# A minibinder against a Paenibacillus short chain dehydrogenase

The target was a short chain dehydrogenase from Paenibacillus, possibly a single domain of the enzyme. Its site consisted of two helical stretches and an adjoining loop, a largely nonpolar surface with some polar and charged side chains alongside.

Target sequence: MDEAMMVVSTGHGEAGKNFVDVLLKRGFAVVVLVHSEEEGEQLQSLGAVTVRYIQEMADRNQLPLEFVVKNAFVFENSLPQCCQDIELCRSLCPQQLYVVSSNRAPVGLVYKGLGATYVIHSRSGDVSFLL

Starting 80-residue minibinder: MSKKKRKKKKKKFLKKLRYLMKKKGVKFSKKQVDFLTGLAKYFANGELTKEDLKWLKEFAKRRFGKNGKYAEELIDILLS

Predicted complex (target, then binder):
């Protein structure tokens, strides 16, 4: 069973897309879960990435992934959406669950309370150092 | 809502949380306490809308199991 890196929502700006690009260029298998068709189309232009739409996954009762999720990275769009993304990611049993946020410090306690392993505060959103 | 009013509601929220844990014996998990205290901080900083709080109330009700009713009571302080 092959492992993959998972990115959930690319957040605001280019941080999530840039991270997916870095993952692809380093040779990782990458699955991206997106909320919108626009987001998915932007990611497909980066290369050979597997894109899944979160609404389709929620409709199926099961998540038909053919790989084991190694690390999951949630790029925060909004508090309610990020909480939902964390819940989805936890159901996929990643080894580590990262939340990348541009917000101030209080966000970390909420997301850790929901099960995030680490919450990274970054204005740029660059988390390539985690690789 | 003014920054002063948000801080007052945060104080009421935290006071109620301590009351539930110490006097009523409610056993929140560490993750539940982290969620609740983080929520109060986020609210006090003006980073939550009323709509966000309503959503988070329903989310916490589902996620907190038997403690869901207490999470609702706490979040209602912020909504009041």
């Amino acid at each position: 069973m092959d492992e993959a890196m998972m990115v959930v929502s690319t957040g605001h700006g280019e941080a999530g897309k840039n991270f997916v690009d870095v993952l692809l260029k380093r040779g990782f298998a990458v699955v991206v879960l997106v909320h919108s068709e626009e987001e998915g189309e932007q990611l497909q232009s980066l290369g050979a990435v597997t894109v899944r739409y979160i609404q389709e996954m929620a409709d199926r009762n099961q998540l038909p992934l053919e790989f084991v999720v190694k690390n999951a990275f949630v790029f925060e769009n909004s508090l309610p959406q990020c909480c939902q993304d964390i819940e989805l990611c936890r159901s996929l049993c990643p080894q580590q669950l990262y939340v990348v946020s541009s917000n101030r410090a209080p966000v970390g306690l909420v997301y850790k309370g929901l099960g995030a392993t680490y919450v990274i505060h970054s204005r740029s959103g660059d988390v390539s150092f985690l690789l | 809502m003014s920054k002063k009013k948000r801080k007052k509601k945060k104080k009421k929220f935290l006071k109620k949380l301590r009351y539930l844990m110490k006097k009523k014996g409610v056993k929140f998990s560490k993750k539940q306490v982290d969620f609740l205290t983080g929520l109060a901080k986020y609210f006090a900083n003006g980073e939550l809308t009323k709509e966000d709080l309503k959503w988070l109330k329903e989310f916490a009700k589902r996620r907190f199991g038997k403690n869901g009713k207490y999470a609702e009571e706490l979040i209602d302080i912020l909504l009041s």

The binder's second helix initially lay against the target between Pro106 and Leu114, while its third helix covered the stretch from Leu79 to Glu87 and also reached Leu114. Each variant carried one mutation in the template, meaning the best binder up to that point. All structures and binding outcomes described here were predicted by computation, and none was measured.

## The contact faces of helices 2 and 3

L56H replaced a helix 3 leucine that rested against the target's Leu79. Computed binding went down, and the variant could not be placed reliably on the target. The more polar histidine was probably a poor partner for an aliphatic side chain.

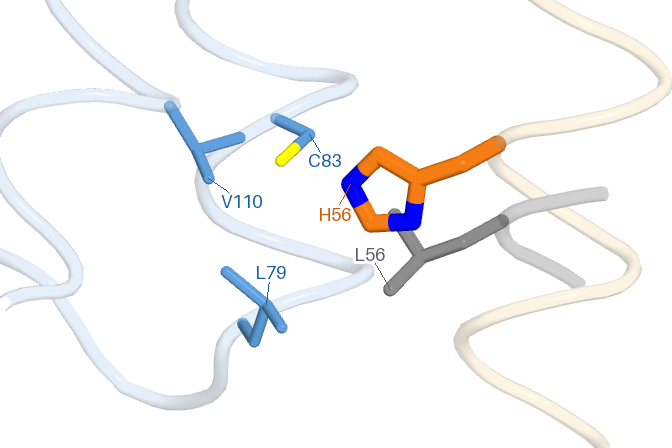
L56H, with the old side chain in gray, the new one in orange and target residues Leu79, Cys83 and Val110 in blue. Throughout, dashed lines are the polar contacts of just the one model drawn; some don't hold up in repeat predictions, and the text doesn't count them.

In helix 2, G38S added a side chain where glycine had only grazed the target's Leu109 and Val110. This variant ranked worse and had no dependable binding mode. The helix may have passed too close to the target to accommodate even serine.

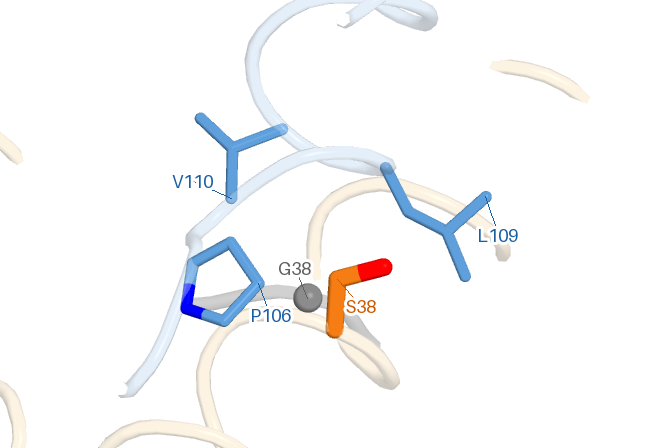
G38S beside target residues Pro106, Leu109 and Val110.

The binder's Lys31 lay against the target's Gly113, close to the like charge of its Arg90. With K31R, the ranking stayed about the same, and the template was retained. Arginine kept both neighbours and presumably the same repulsion. Elsewhere, binder Asp34 met target Leu109 and binder Arg63 formed a salt bridge with target Glu87, without evident benefit.

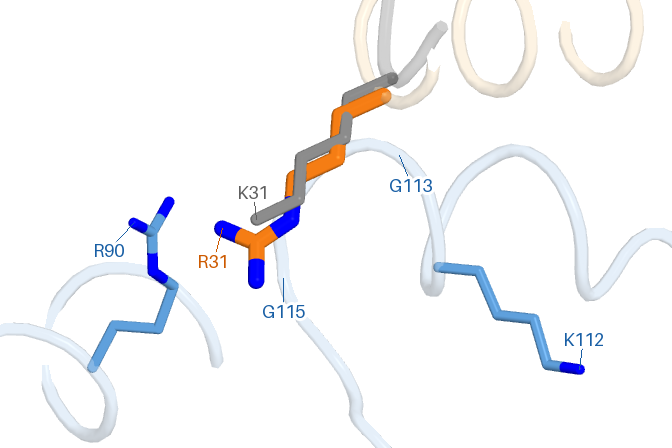
K31R with target residues Arg90, Lys112, Gly113 and Gly115.

F35V shortened a helix 2 residue whose ring covered the target's Val110 and Leu114. The variant was expected to be a weaker binder, and its position on the target was uncertain. Valine probably could not span that patch, and its branched shape also suits helices less well.

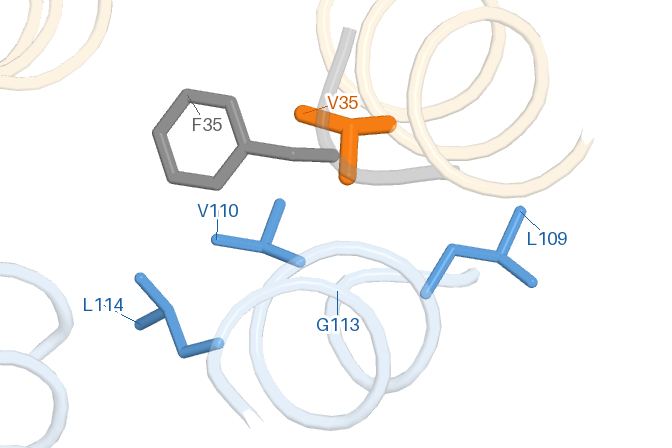
F35V facing target residues Leu109, Val110, Gly113 and Leu114.

F59E put a carboxylate in place of a helix 3 ring that touched the target's Cys83, Glu87 and Leu114. It ranked worse. No trustworthy complex emerged, but losing nonpolar contact while bringing a negative charge toward Glu87 was a plausible cause.

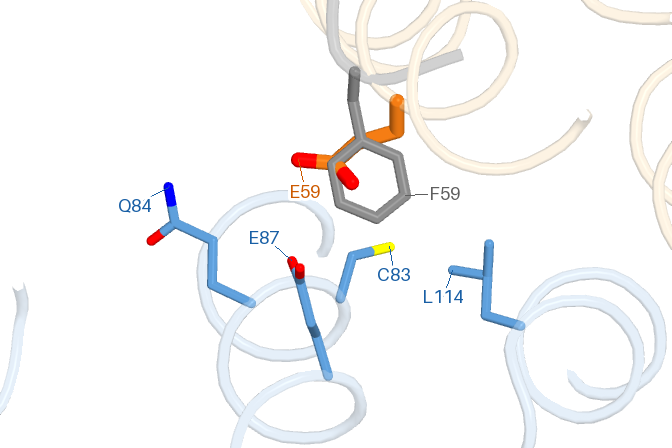
F59E among target residues Cys83, Gln84, Glu87 and Leu114.

L56R exchanged the leucine facing target Leu79 for a long, charged residue. Computed binding fell, leaving no well-defined arrangement of the two chains. Together with the histidine result, this suggested that the position needed a hydrophobic side chain.

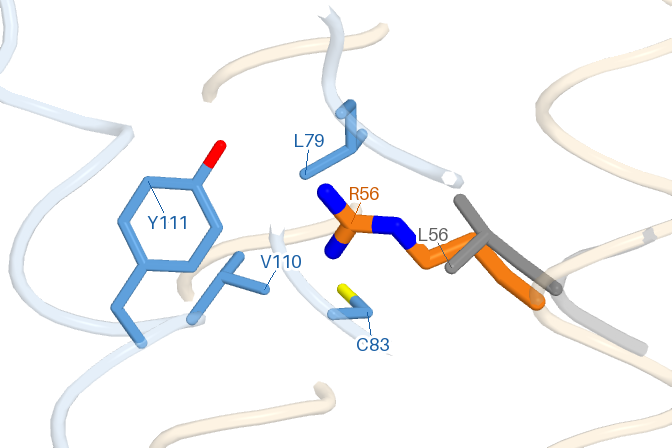
L56R laid onto the template's pose, near target residues Leu79, Cys83, Val110 and Tyr111.

## The connecting loop and its flanking helices

E47R reversed a charge in the loop between binder helices 2 and 3, where glutamate had made no lasting contact with the target. The variant ranked better and became the template. Arg47 only brushed the target's Ala105, and binder Tyr42 lost its contact with target Pro106, so the contacts did not readily explain the gain.

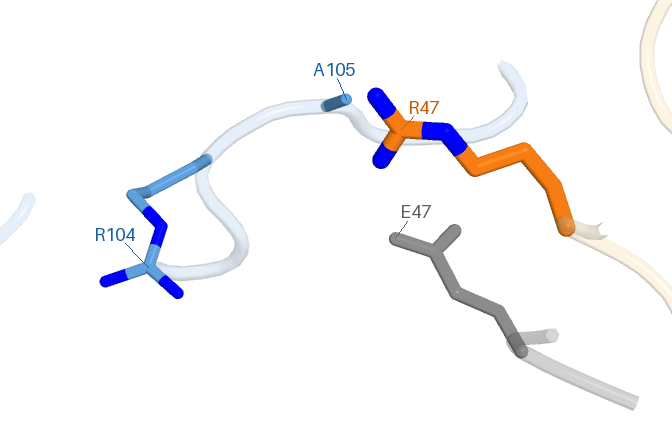
E47R near target residues Arg104 and Ala105.

On the template carrying Arg47, G38L introduced a bulky side chain at the glycine skimming target Leu109 and Val110. Computed binding dropped sharply, and no reliable placement was found. Since both polar serine and nonpolar leucine had fared badly, lack of room was the likeliest explanation.

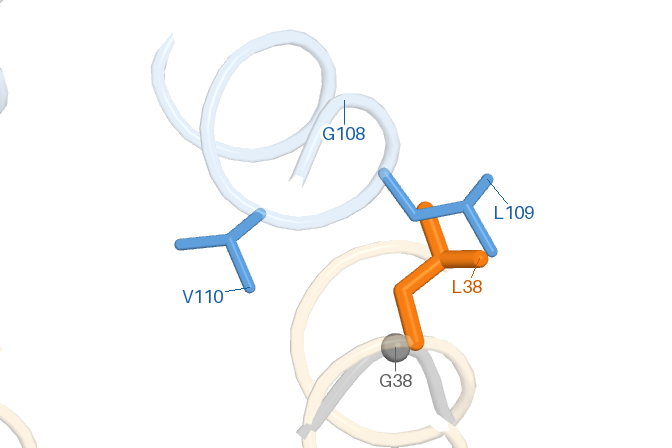
G38L superimposed on the template's pose, with target residues Gly108, Leu109 and Val110.

L56R was then made in this template, again replacing the leucine against target Leu79. Here it ranked far worse, with no credible docking geometry. The altered loop apparently did nothing to make a charge acceptable at this nonpolar contact.

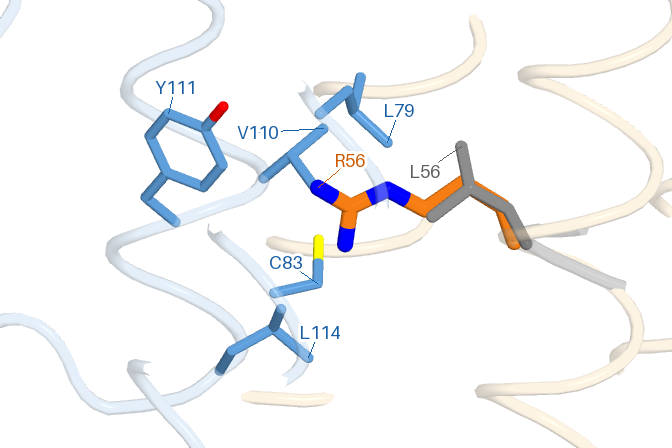
L56R overlaid on the template's pose, with target residues Leu79, Cys83, Val110, Tyr111 and Leu114.

F35L substituted leucine for the ring that now touched the target's Val110, Gly113 and Leu114. A weaker binder was predicted, and its contacts could not be assigned with confidence. As with valine, hydrophobicity alone seemed insufficient, and the broad, flat phenyl ring probably fitted this surface better.

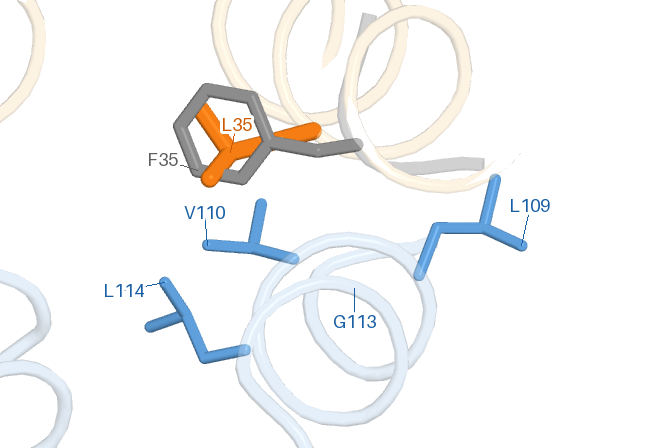
F35L opposite target residues Leu109, Val110, Gly113 and Leu114.

K31V removed the positive charge near target Arg90 and shortened the side chain lying on target Gly113. Computed binding went down, and the binding mode became uncertain. Any relief from repulsion may have been outweighed by losing lysine's reach or its compatibility with a helix.

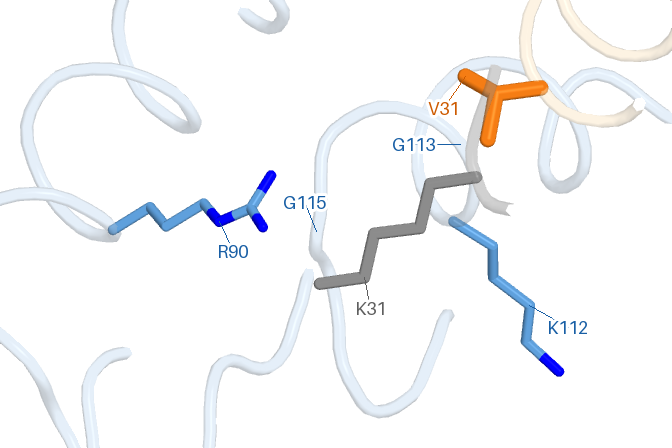
K31V near target residues Arg90, Lys112, Gly113 and Gly115.

K31Y placed an aromatic ring at the same position, where lysine had neighboured the target's Gly113 and Arg90. It too ranked worse and lacked a convincing pose. Only arginine had matched lysine, which suggested a preference for a long, flexible, basic residue despite the nearby positive charge.

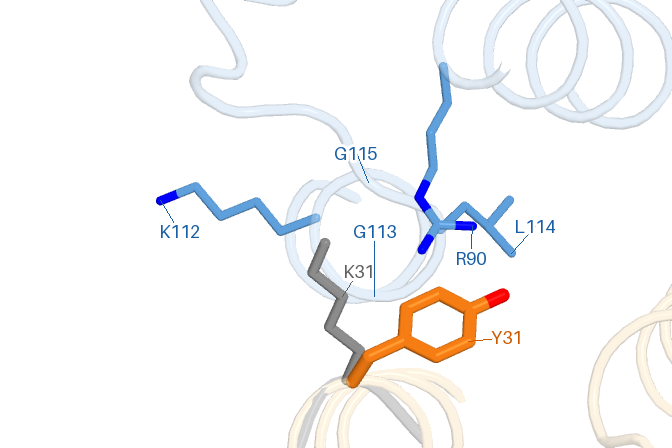
K31Y laid onto the template's pose, with target residues Arg90, Lys112, Gly113, Leu114 and Gly115.

Back in the binder's loop, R47W replaced the arginine that lightly touched target Ala105. Computed binding declined. Yet Trp47 settled against the target's Arg104 and Pro106, and binder Tyr42 regained its contact with Pro106. Added contact was therefore no guarantee of improvement, and arginine's advantage over both glutamate and tryptophan may have lain in its positive charge.

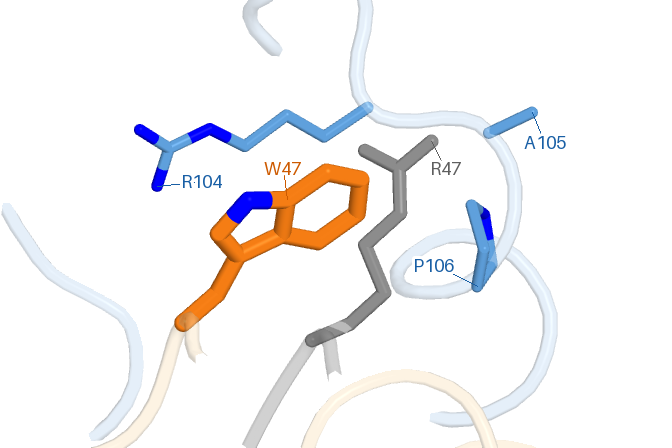
R47W alongside target residues Arg104, Ala105 and Pro106.

W55L reduced the large helix 3 side chain that stretched across the target's Pro80, Cys83 and Gln84. The variant was expected to bind more weakly and could not be positioned with confidence. Leucine was probably too small to cover successive turns of the target helix as the indole had.

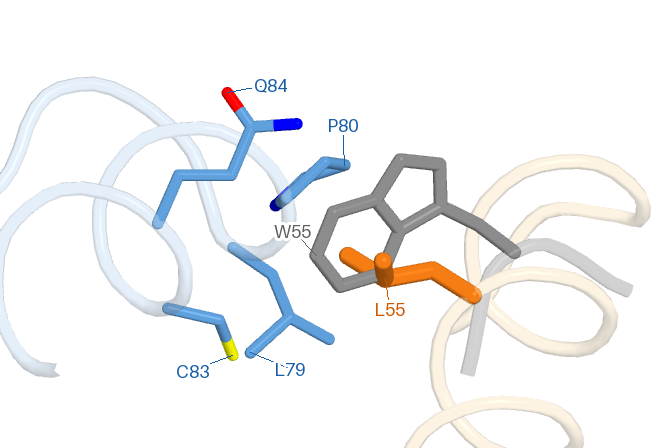
W55L against target residues Leu79, Pro80, Cys83 and Gln84.

## Where the target's loop enters a helix

Y42E changed a helix 2 tyrosine that, in this template, contacted the target's Val107, Leu109 and Val110 and hydrogen-bonded to the backbone of Gly108 and Leu109. Computed binding rose greatly, and the design carrying Y42E+E47R became the template.

Glu42 kept the same packing and hydrogen-bond partners. Gly108 and Leu109 lay at the start of a target helix, where backbone NH groups typically lack partners and the helix dipole favors a negative charge. A carboxylate probably capped this helix end better than the tyrosine hydroxyl had.

The interface also shifted elsewhere. Binder Lys41, Leu48 and Asp52 gained contacts with target Leu109, Val107 and Leu79, respectively. Binder Arg62 lost its salt bridge to target Glu87, while binder Arg63 was no longer close to the like charge of target Arg90.

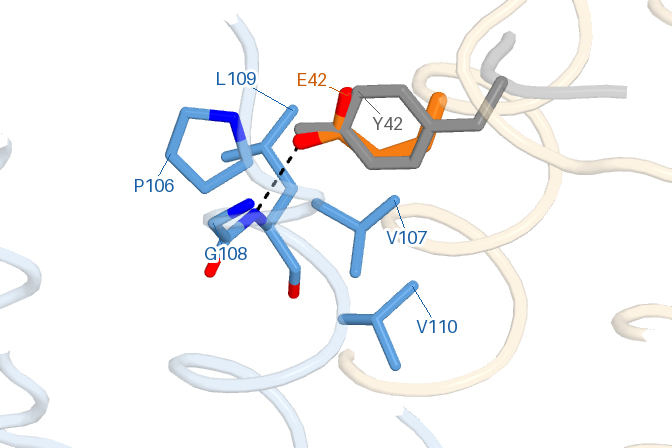
Y42E with target residues Pro106, Val107, Gly108, Leu109 and Val110.

## Helix 3 and the outlying helix 1

W55Y exchanged one aromatic residue for another where tryptophan now covered the target's Leu79, Pro80, Cys83 and Gln84. The variant ranked worse. Tyrosine still touched Leu79, Pro80 and Cys83 but no longer reached Gln84. As with leucine, the result suggested that the full breadth of the indole mattered.

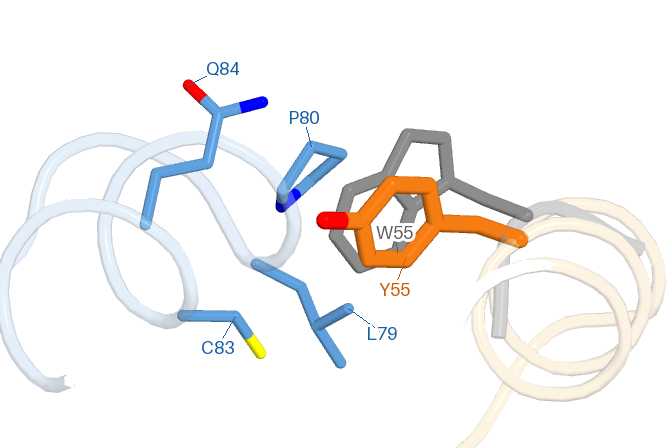
W55Y beside target residues Leu79, Pro80, Cys83 and Gln84.

K3R altered a helix 1 lysine that had no persistent contact with the target. Computed binding was essentially unchanged, and the mutation was not carried forward. Arginine found no steady partner either, as might be expected of a conservative change away from the interface.

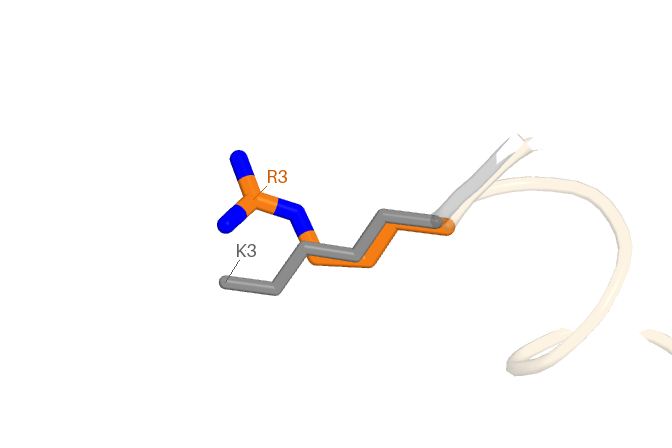
K3R, with no target residue near enough to be drawn.

## What the target wanted from a binder

The best design overall was Y42E+E47R, which ranked far better than the starting binder and had a confidently predicted interface.

Its sequence: MSKKKRKKKKKKFLKKLRYLMKKKGVKFSKKQVDFLTGLAKEFANGRLTKEDLKWLKEFAKRRFGKNGKYAEELIDILLS

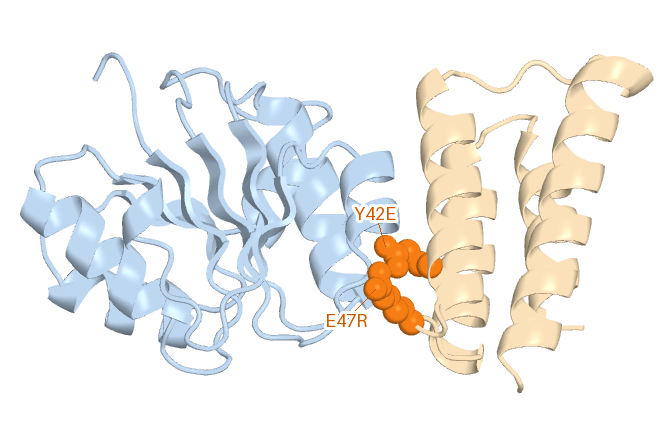
The whole complex, with the target in pale blue, the binder in pale orange and the side chains of Y42E+E47R as orange spheres.

The predictions favored a hydrophobic interface built on the binder's Phe35, Trp55, Leu56 and Phe59. Phe35 covered target Val110 and Leu114, Trp55 spread over the target helix between Leu79 and Gln84, Leu56 met Leu79, and Phe59 bridged the two target helices. Smaller side chains at binder positions 35 and 55, polar or charged ones at 56 and an acid at 59 all lowered computed binding. Position 38 did best as glycine, probably because it let helix 2 approach closely.

Around that core, the predictions favored glutamate at binder position 42, accepting hydrogen bonds from the target backbone at Gly108 and Leu109, and arginine over glutamate or tryptophan at 47, beside target Ala105. Position 31 suited lysine or arginine better than valine or tyrosine. In the best design, binder Arg63 formed a salt bridge with target Glu87, and binder Lys41, Leu48 and Asp52 added packing, although none of these positions was varied. Overall, the models favored keeping the aromatic rings, leaving the close approach at Gly38 unfilled and offering an acidic side chain to the exposed start of the target helix.